# Swapping side chains on a minibinder for a Veillonella exporter family protein

The surface this binder covers is mostly β-sheet: an exposed face, a strand along its edge and the neighbouring loops. It belongs to a threonine/serine exporter family protein from Veillonella. The 74-residue minibinder pairs its own strand with that edge and lays helices across the face. All structures and binding effects here come from computation, not experiment.

Target: MTSVELEIILKAGKILLSSGAEISRTEDTMNYIARAMNFKDLEAYVSNRGIFATAKKADGTEITRICNVPEVDINLSKIESVNALSRRVTQKNITIEEIESELNQIDTMPDYSFFGD

Starting binder: NELGQEFLDYFFAFLSDEGLDDFDFELTNDQLREILGSEFFEELLSGFSEGFSEDNPASYAEAFAEAIAEFFLQ

This is the structural model for those sequences.
């Protein structure tokens, strides 16, 4: 069973990586969100193909998450949206439920294409 | 940490070769210690936090991916 904070951090990282964000930027954003949510003991290691993260659950159990992100589809809007969300998390202007909802919305944003709607 | 990124790139590539190419899963660190052996697992964690040696990241990544694949695909 995984904490909601960890799922949020990982989803943000997966969206950034799959949208073409730089590896170091993706790691920085994940750590930034984790600190803002007081989620301690996260160690995230991002590569071009996925995310390897270790964490400690509330009950003290140490876990590792292994997330394959095989497909990159450049989407600057998703990158900007996650970055904007991370700033709001730091400012404490958003609830956990709102963070989850916004990440899901960002994740479903279309690529820039001929069809805006 | 360039060697850590290279290790993970090989690791995920080998996982895909084993048929685990689109997933997100969780293991306890105790499970990983059983799968890999405690000494190997601790070396991986140390490498990610303090830096890998330059010795054969692909070989270590392949061994890791094969062990994970065996665990999930048996």
């Amino acid at each position: 069973m995984t904490s909601v904070e960890l799922e949020i951090i990982l989803k943000a990282g997966k969206i950034l990586l799959s949208s073409g964000a730089e590896i170091s930027r993706t790691e920085d954003t994940m750590n930034y969100i984790a600190r803002a949510m007081n989620f301690k003991d996260l160690e995230a290691y991002v590569s071009n193909r996925g995310i390897f993260a270790t964490a400690k659950k509330a009950d003290g159990t140490e876990i590792t998450r292994i997330c394959n992100v095989p497909e990159v589809d450049i989407n600057l809007s998703k990158i900007e949206s996650v970055n904007a969300l991370s700033r709001r998390v730091t400012q404490k202007n958003i609830t956990i439920e709102e963070i989850e909802s916004e990440l899901n919305q960002i994740d479903t944003m279309p690529d820039y294409s001929f069809f805006g709607d | 940490n360039e060697l850590g990124q290279e290790f993970l790139d090989y690791f995920f590539a080998f996982l895909s070769d084993e048929g685990l190419d689109d997933f997100d899963f969780e293991l306890t660190n105790d499970q990983l210690r059983e799968i890999l052996g405690s000494e190997f697992f601790e070396e991986l964690l140390s490498g990610f936090s303090e830096g890998f040696s330059e010795d054969n990241p692909a070989s270590y990544a392949e061994a890791f991916a094969e062990a994970i694949a065996e665990f999930f695909l048996q």

Each trial makes swaps in the running best, initially the starting binder.

## Trial 1: D21V

What does valine do in place of this loop aspartate?

Result: The swap is predicted to be harmless, but is not kept. Position 21 loses its backbone hydrogen bond to target N68, while binder T28 gains contact with target T61.

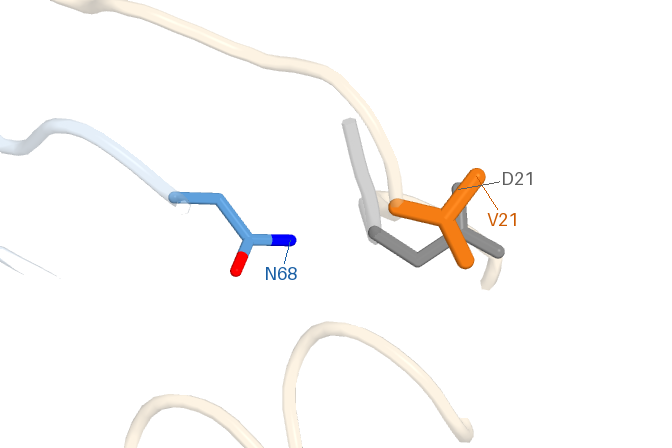
D21V near target N68, with the old side chain gray, the new one orange and the target blue. Here and below, any dashes link polar atoms that lie close in one sampled model; the discussion ignores those that don't recur across predictions.

## Trial 2: D24E + E26L

How does the binder's strand fare with one acid lengthened and another made hydrophobic?

Result: Computed binding goes down, and the pair is dropped. E24 keeps the salt bridges to target K14 and R65. L26 still touches target I63 and R65 but cannot bridge to K57, a plausible source of the loss.

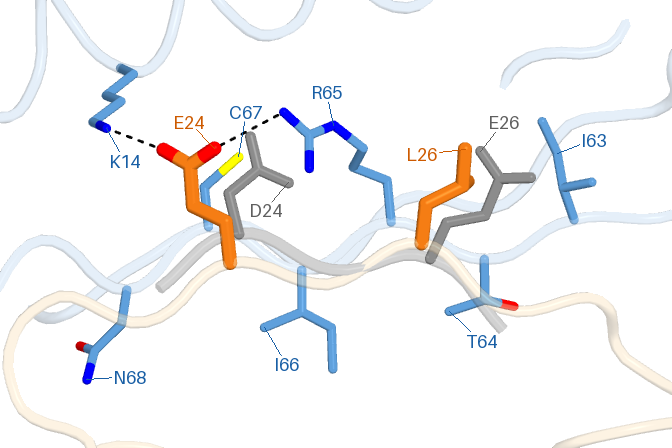
D24E + E26L beside target K14, I63, R65 and C67.

## Trial 3: L32N + I68F

What follows from asparagine in helix 2 and phenylalanine in helix 4?

Result: The design is predicted to bind far worse and is discarded. In the running best, L32 rests against target T64 and I68 grazes target I66. The variant cannot be placed reliably, so its contacts offer no explanation.

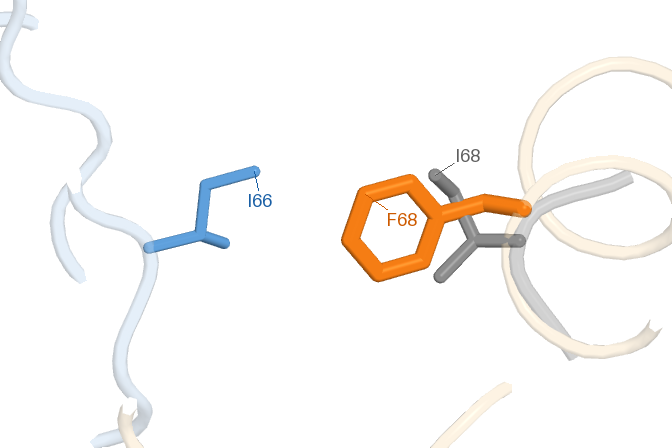
I68F near target I66.

## Trial 4: L20F + F64L

What if the loop gains a ring while helix 4 loses one?

Result: Computed binding holds level, and the running best stands. F20 preserves the backbone hydrogen bond to target N68. L64 loses touch with target F52, suggesting that this contact is dispensable.

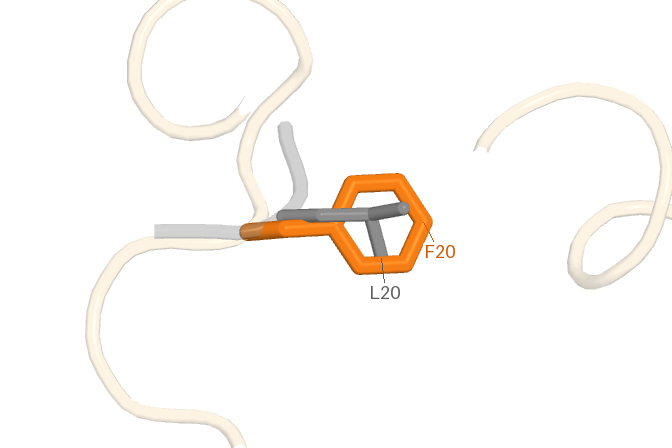
L20F, with no target residue close enough to draw.

## Trial 5: F23L

Does the ring just before the binder's strand matter?

Result: Leucine is predicted to be harmless, though it is not adopted. Contact with target I66 disappears, but the backbone hydrogen bond to target N68, which needs no ring, survives.

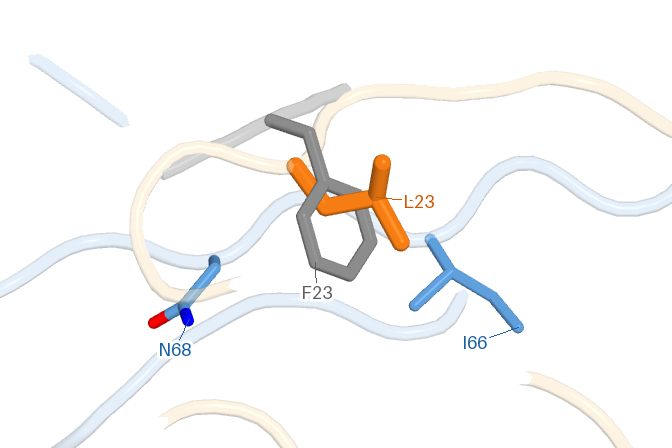
F23L beside target I66 and N68.

## Trial 6: F12S + T28Y

How does a smaller residue in helix 1 combine with a larger one in the strand?

Result: The pair is expected to reduce affinity greatly and is rejected. Binder F12 normally nestles among target R49, G50, I51 and I66 to N68, whereas T28 only skims target T61 to I63. Serine may leave that hollow empty, but the variant's placement is too uncertain to tell.

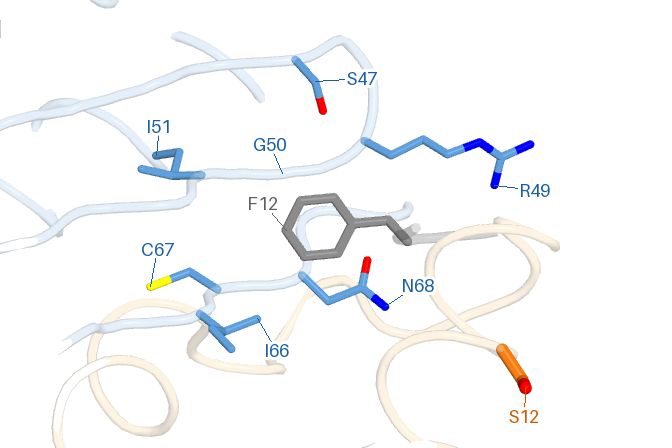
F12S laid onto the earlier design's pose, near target R49, G50, I51 and I66.

## Trial 7: L8Y + N29K

What do tyrosine in helix 1 and lysine in helix 2 bring?

Result: Together they are predicted to be harmful, and neither stays. Y8 touches target Y45 and F52 but no longer S47, and binder D9 loses its hydrogen bonds to target S47 and N48. K29 trades hydrogen bonds with target E62 and T64 for a salt bridge to E62. The new contacts apparently fail to repay those losses.

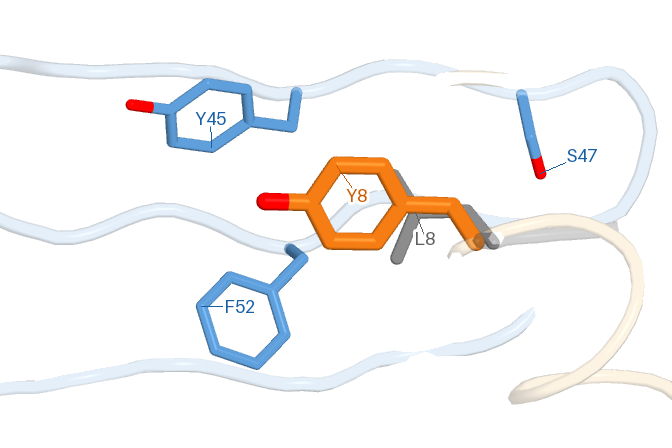
L8Y among target Y45, S47 and F52.

## Trial 8: F48L + S49R

What happens when helix 3 takes leucine and arginine side by side?

Result: Computed binding goes up, making this the running best. L48 retains contact with target Y45 and F52. Where serine only brushed target Y45, binder R49 forms a salt bridge with target E43. That charge pairing may explain the gain, although binder L45 also meets target F52 and neither swap is tested alone.

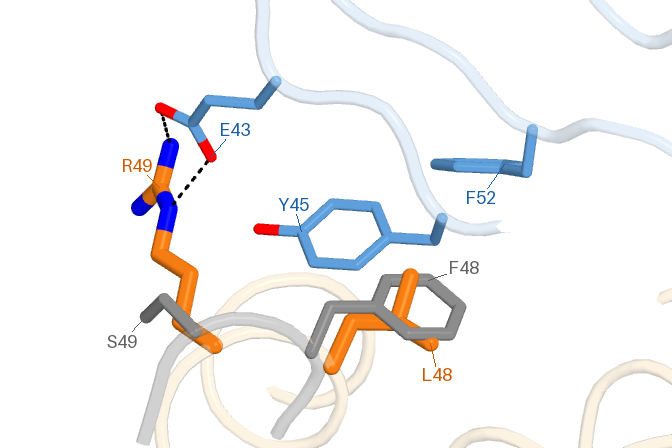
F48L + S49R facing target E43, Y45 and F52.

## Trial 9: S16E + F25L

What comes of an acid in helix 1 and a leucine in the strand?

Result: The pair is expected to enhance affinity and is carried forward. Position 16 exchanges a hydrogen bond to target N68 for a salt bridge with target R49, while L25 keeps the backbone pairing with target I66. Binder E26 also gains a bridge to target R65, so better charge matching is a plausible cause.

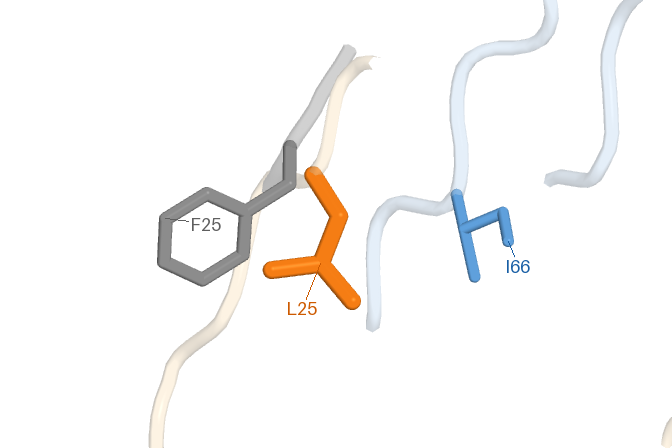
F25L beside target I66.

## Trial 10: A13E

How does another glutamate in helix 1 fare?

Result: Predicted affinity is about the same, so alanine stays. Either residue leans on target R49, and E13 adds no salt bridge, perhaps because binder E16 already supplies one.

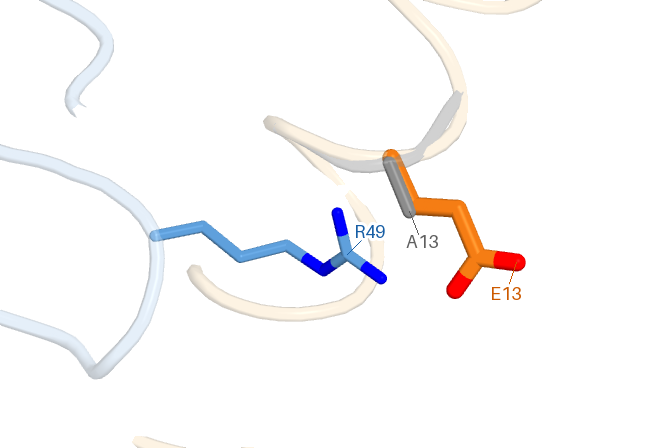
A13E beside target R49.

## Trial 11: D22G

What if this loop position loses its side chain?

Result: The swap is predicted to be helpful and joins the running best. D22 touches target P70, whereas G22 hydrogen-bonds through its backbone to target N68. Binder E16 also settles against both. Glycine's flexibility may let the loop fit more closely.

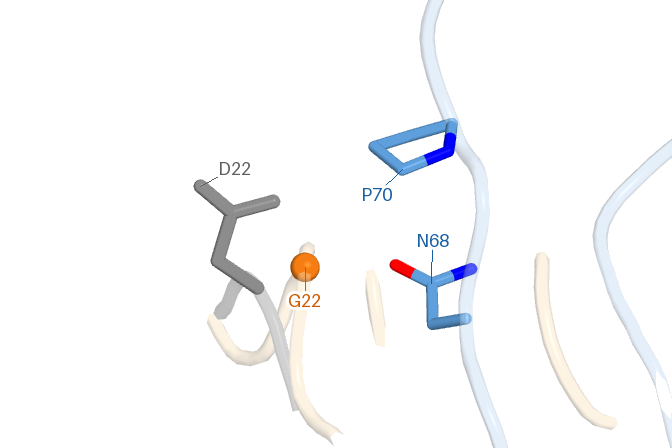
D22G near target N68 and P70.

## Trial 12: D9H + N29T

Can histidine and threonine stand in for these polar helix residues?

Result: Computed binding falls sharply, and both are dropped. H9 loses aspartate's hydrogen bonds to target S47, N48 and R49. T29 keeps the backbone pairing with target E62 but loses the bonds to T64. Either loss could contribute.

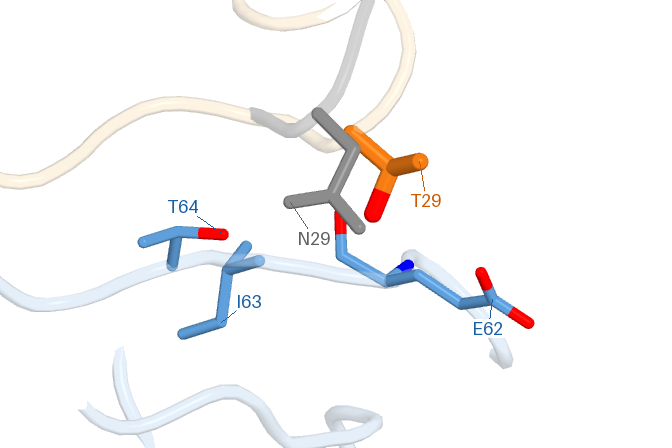
N29T beside target E62, I63 and T64.

## Trial 13: F23L + T28W

How does the loop leucine behave alongside a tryptophan in the strand?

Result: The combination is predicted to be very harmful and is set aside. In the running best, F23 touches target I66 and N68, and T28 touches target T61. The variant has no dependable placement. Since F23L was tolerated in an earlier design, suspicion falls on bulk at position 28, also present in trial 6.

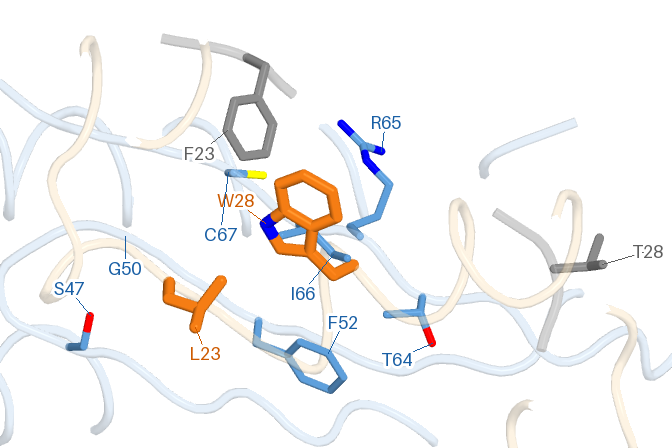
F23L + T28W laid onto the earlier design's pose, with target F52, T64, R65 and I66.

## Trial 14: D9Q

What does glutamine alone do at this helix 1 position?

Result: The design is predicted to bind far worse, so aspartate remains. Q9 hardly reaches target S47, N48 and R49, and the hydrogen bonds vanish. As histidine loses them too, this turn seems to need a short, charged acceptor.

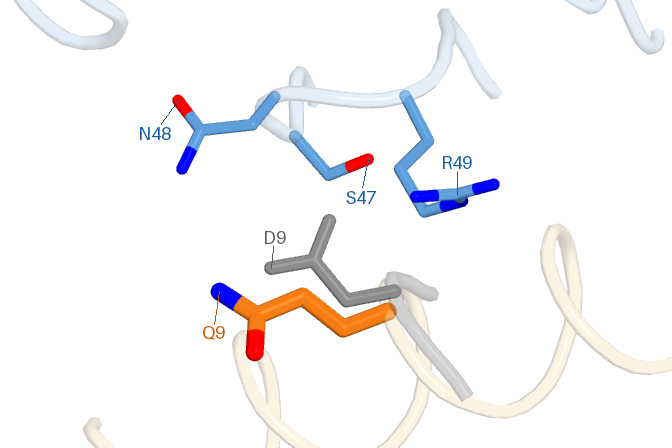
D9Q at target S47, N48 and R49.

## Trial 15: L27F

What does an aromatic ring do at this strand position?

Result: Computed binding barely moves, and leucine is retained. F27 keeps the backbone pairing with target T64 and adds contact with target I66, to no evident benefit.

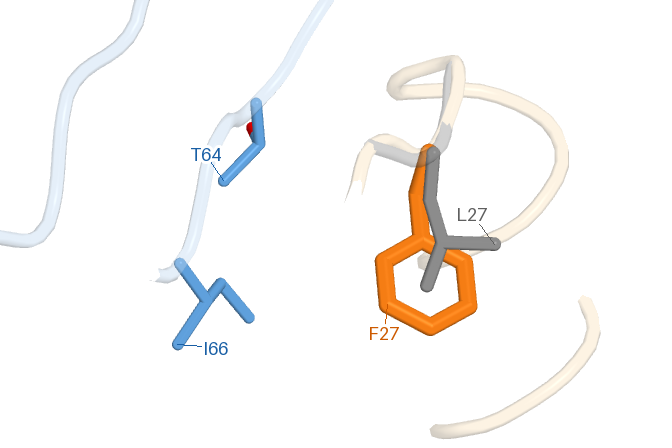
L27F beside target T64 and I66.

## Trial 16: L8I

Does it matter where this helix 1 side chain branches?

Result: Isoleucine is expected to reduce affinity and is not kept. It still touches target Y45, S47 and F52, but neighbouring binder D9 loses a hydrogen bond to target N48. With trial 7, this suggests that leucine's shape helps position D9.

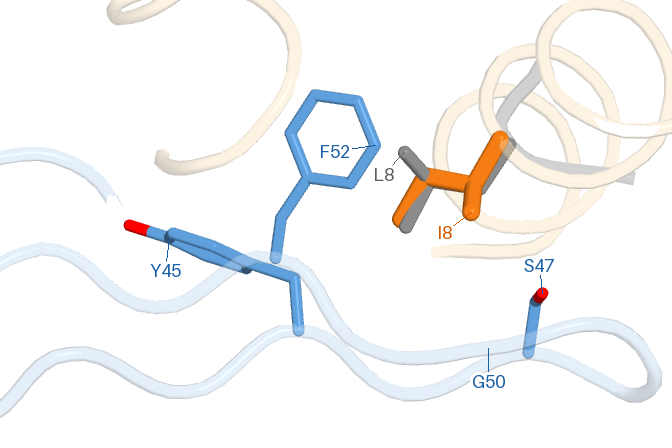
L8I among target Y45, S47, G50 and F52.

## Trial 17: G4V + L20F

What follows from valine early in helix 1 and phenylalanine in the loop?

Result: The design is predicted to bind better and becomes the running best. V4 reaches target Y45, where glycine made no lasting contact, while position 20 only grazes target N68 before and after. Covering the tyrosine ring is the likelier explanation, though no trial isolates it.

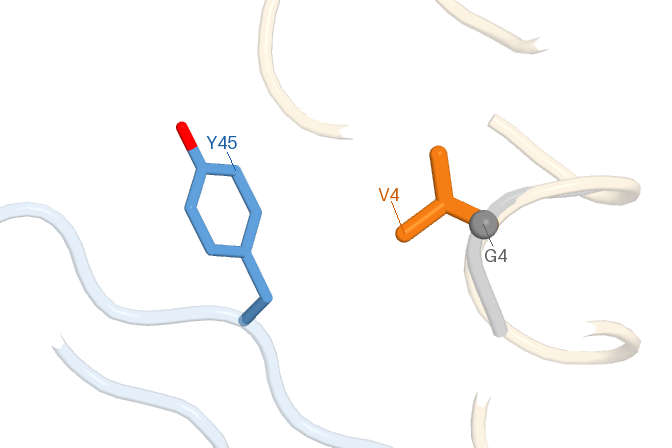
G4V beside target Y45.

## The resulting design

The overall best carries G4V + S16E + L20F + D22G + F25L + F48L + S49R. It is predicted to bind far better than the start, with a confidently modelled interface.

Final binder: NELVQEFLDYFFAFLEDEGFDGFDLELTNDQLREILGSEFFEELLSGLREGFSEDNPASYAEAFAEAIAEFFLQ

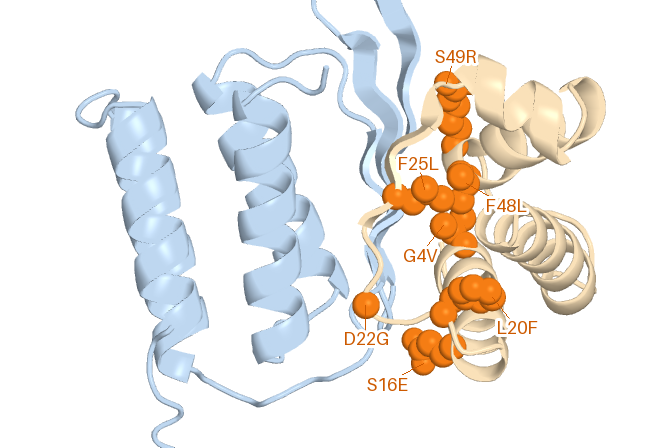
The final complex, with the target pale blue, the binder pale orange and side chains that differ from the start as orange spheres.

## What this target wants

The predictions favor hydrophobic cover for the sheet's face: binder V4, L8 and L48 over the patch formed by target Y45 and F52, and binder F12 between target G50 and I66. At the target's S47 to R49 turn, they favor aspartate at binder position 9.

Along the edge, binder positions 23, 25, 27 and 29 pair their backbones with target N68, I66, T64 and E62. The first three appear to accept leucine or phenylalanine, while asparagine at 29 adds a hydrogen bond to target T64, and glycine suits position 22. Around the rim, the favored design matches charges: binder E16 with target R49, binder D24 and E26 with target R65, and binder R49 with target E43.

The predictions argue against replacing binder D9 or reshaping L8. With less certainty, because the swaps came in pairs, they also disfavor large rings at 28, small polar residues at 12 or 32, and giving up E26 or N29.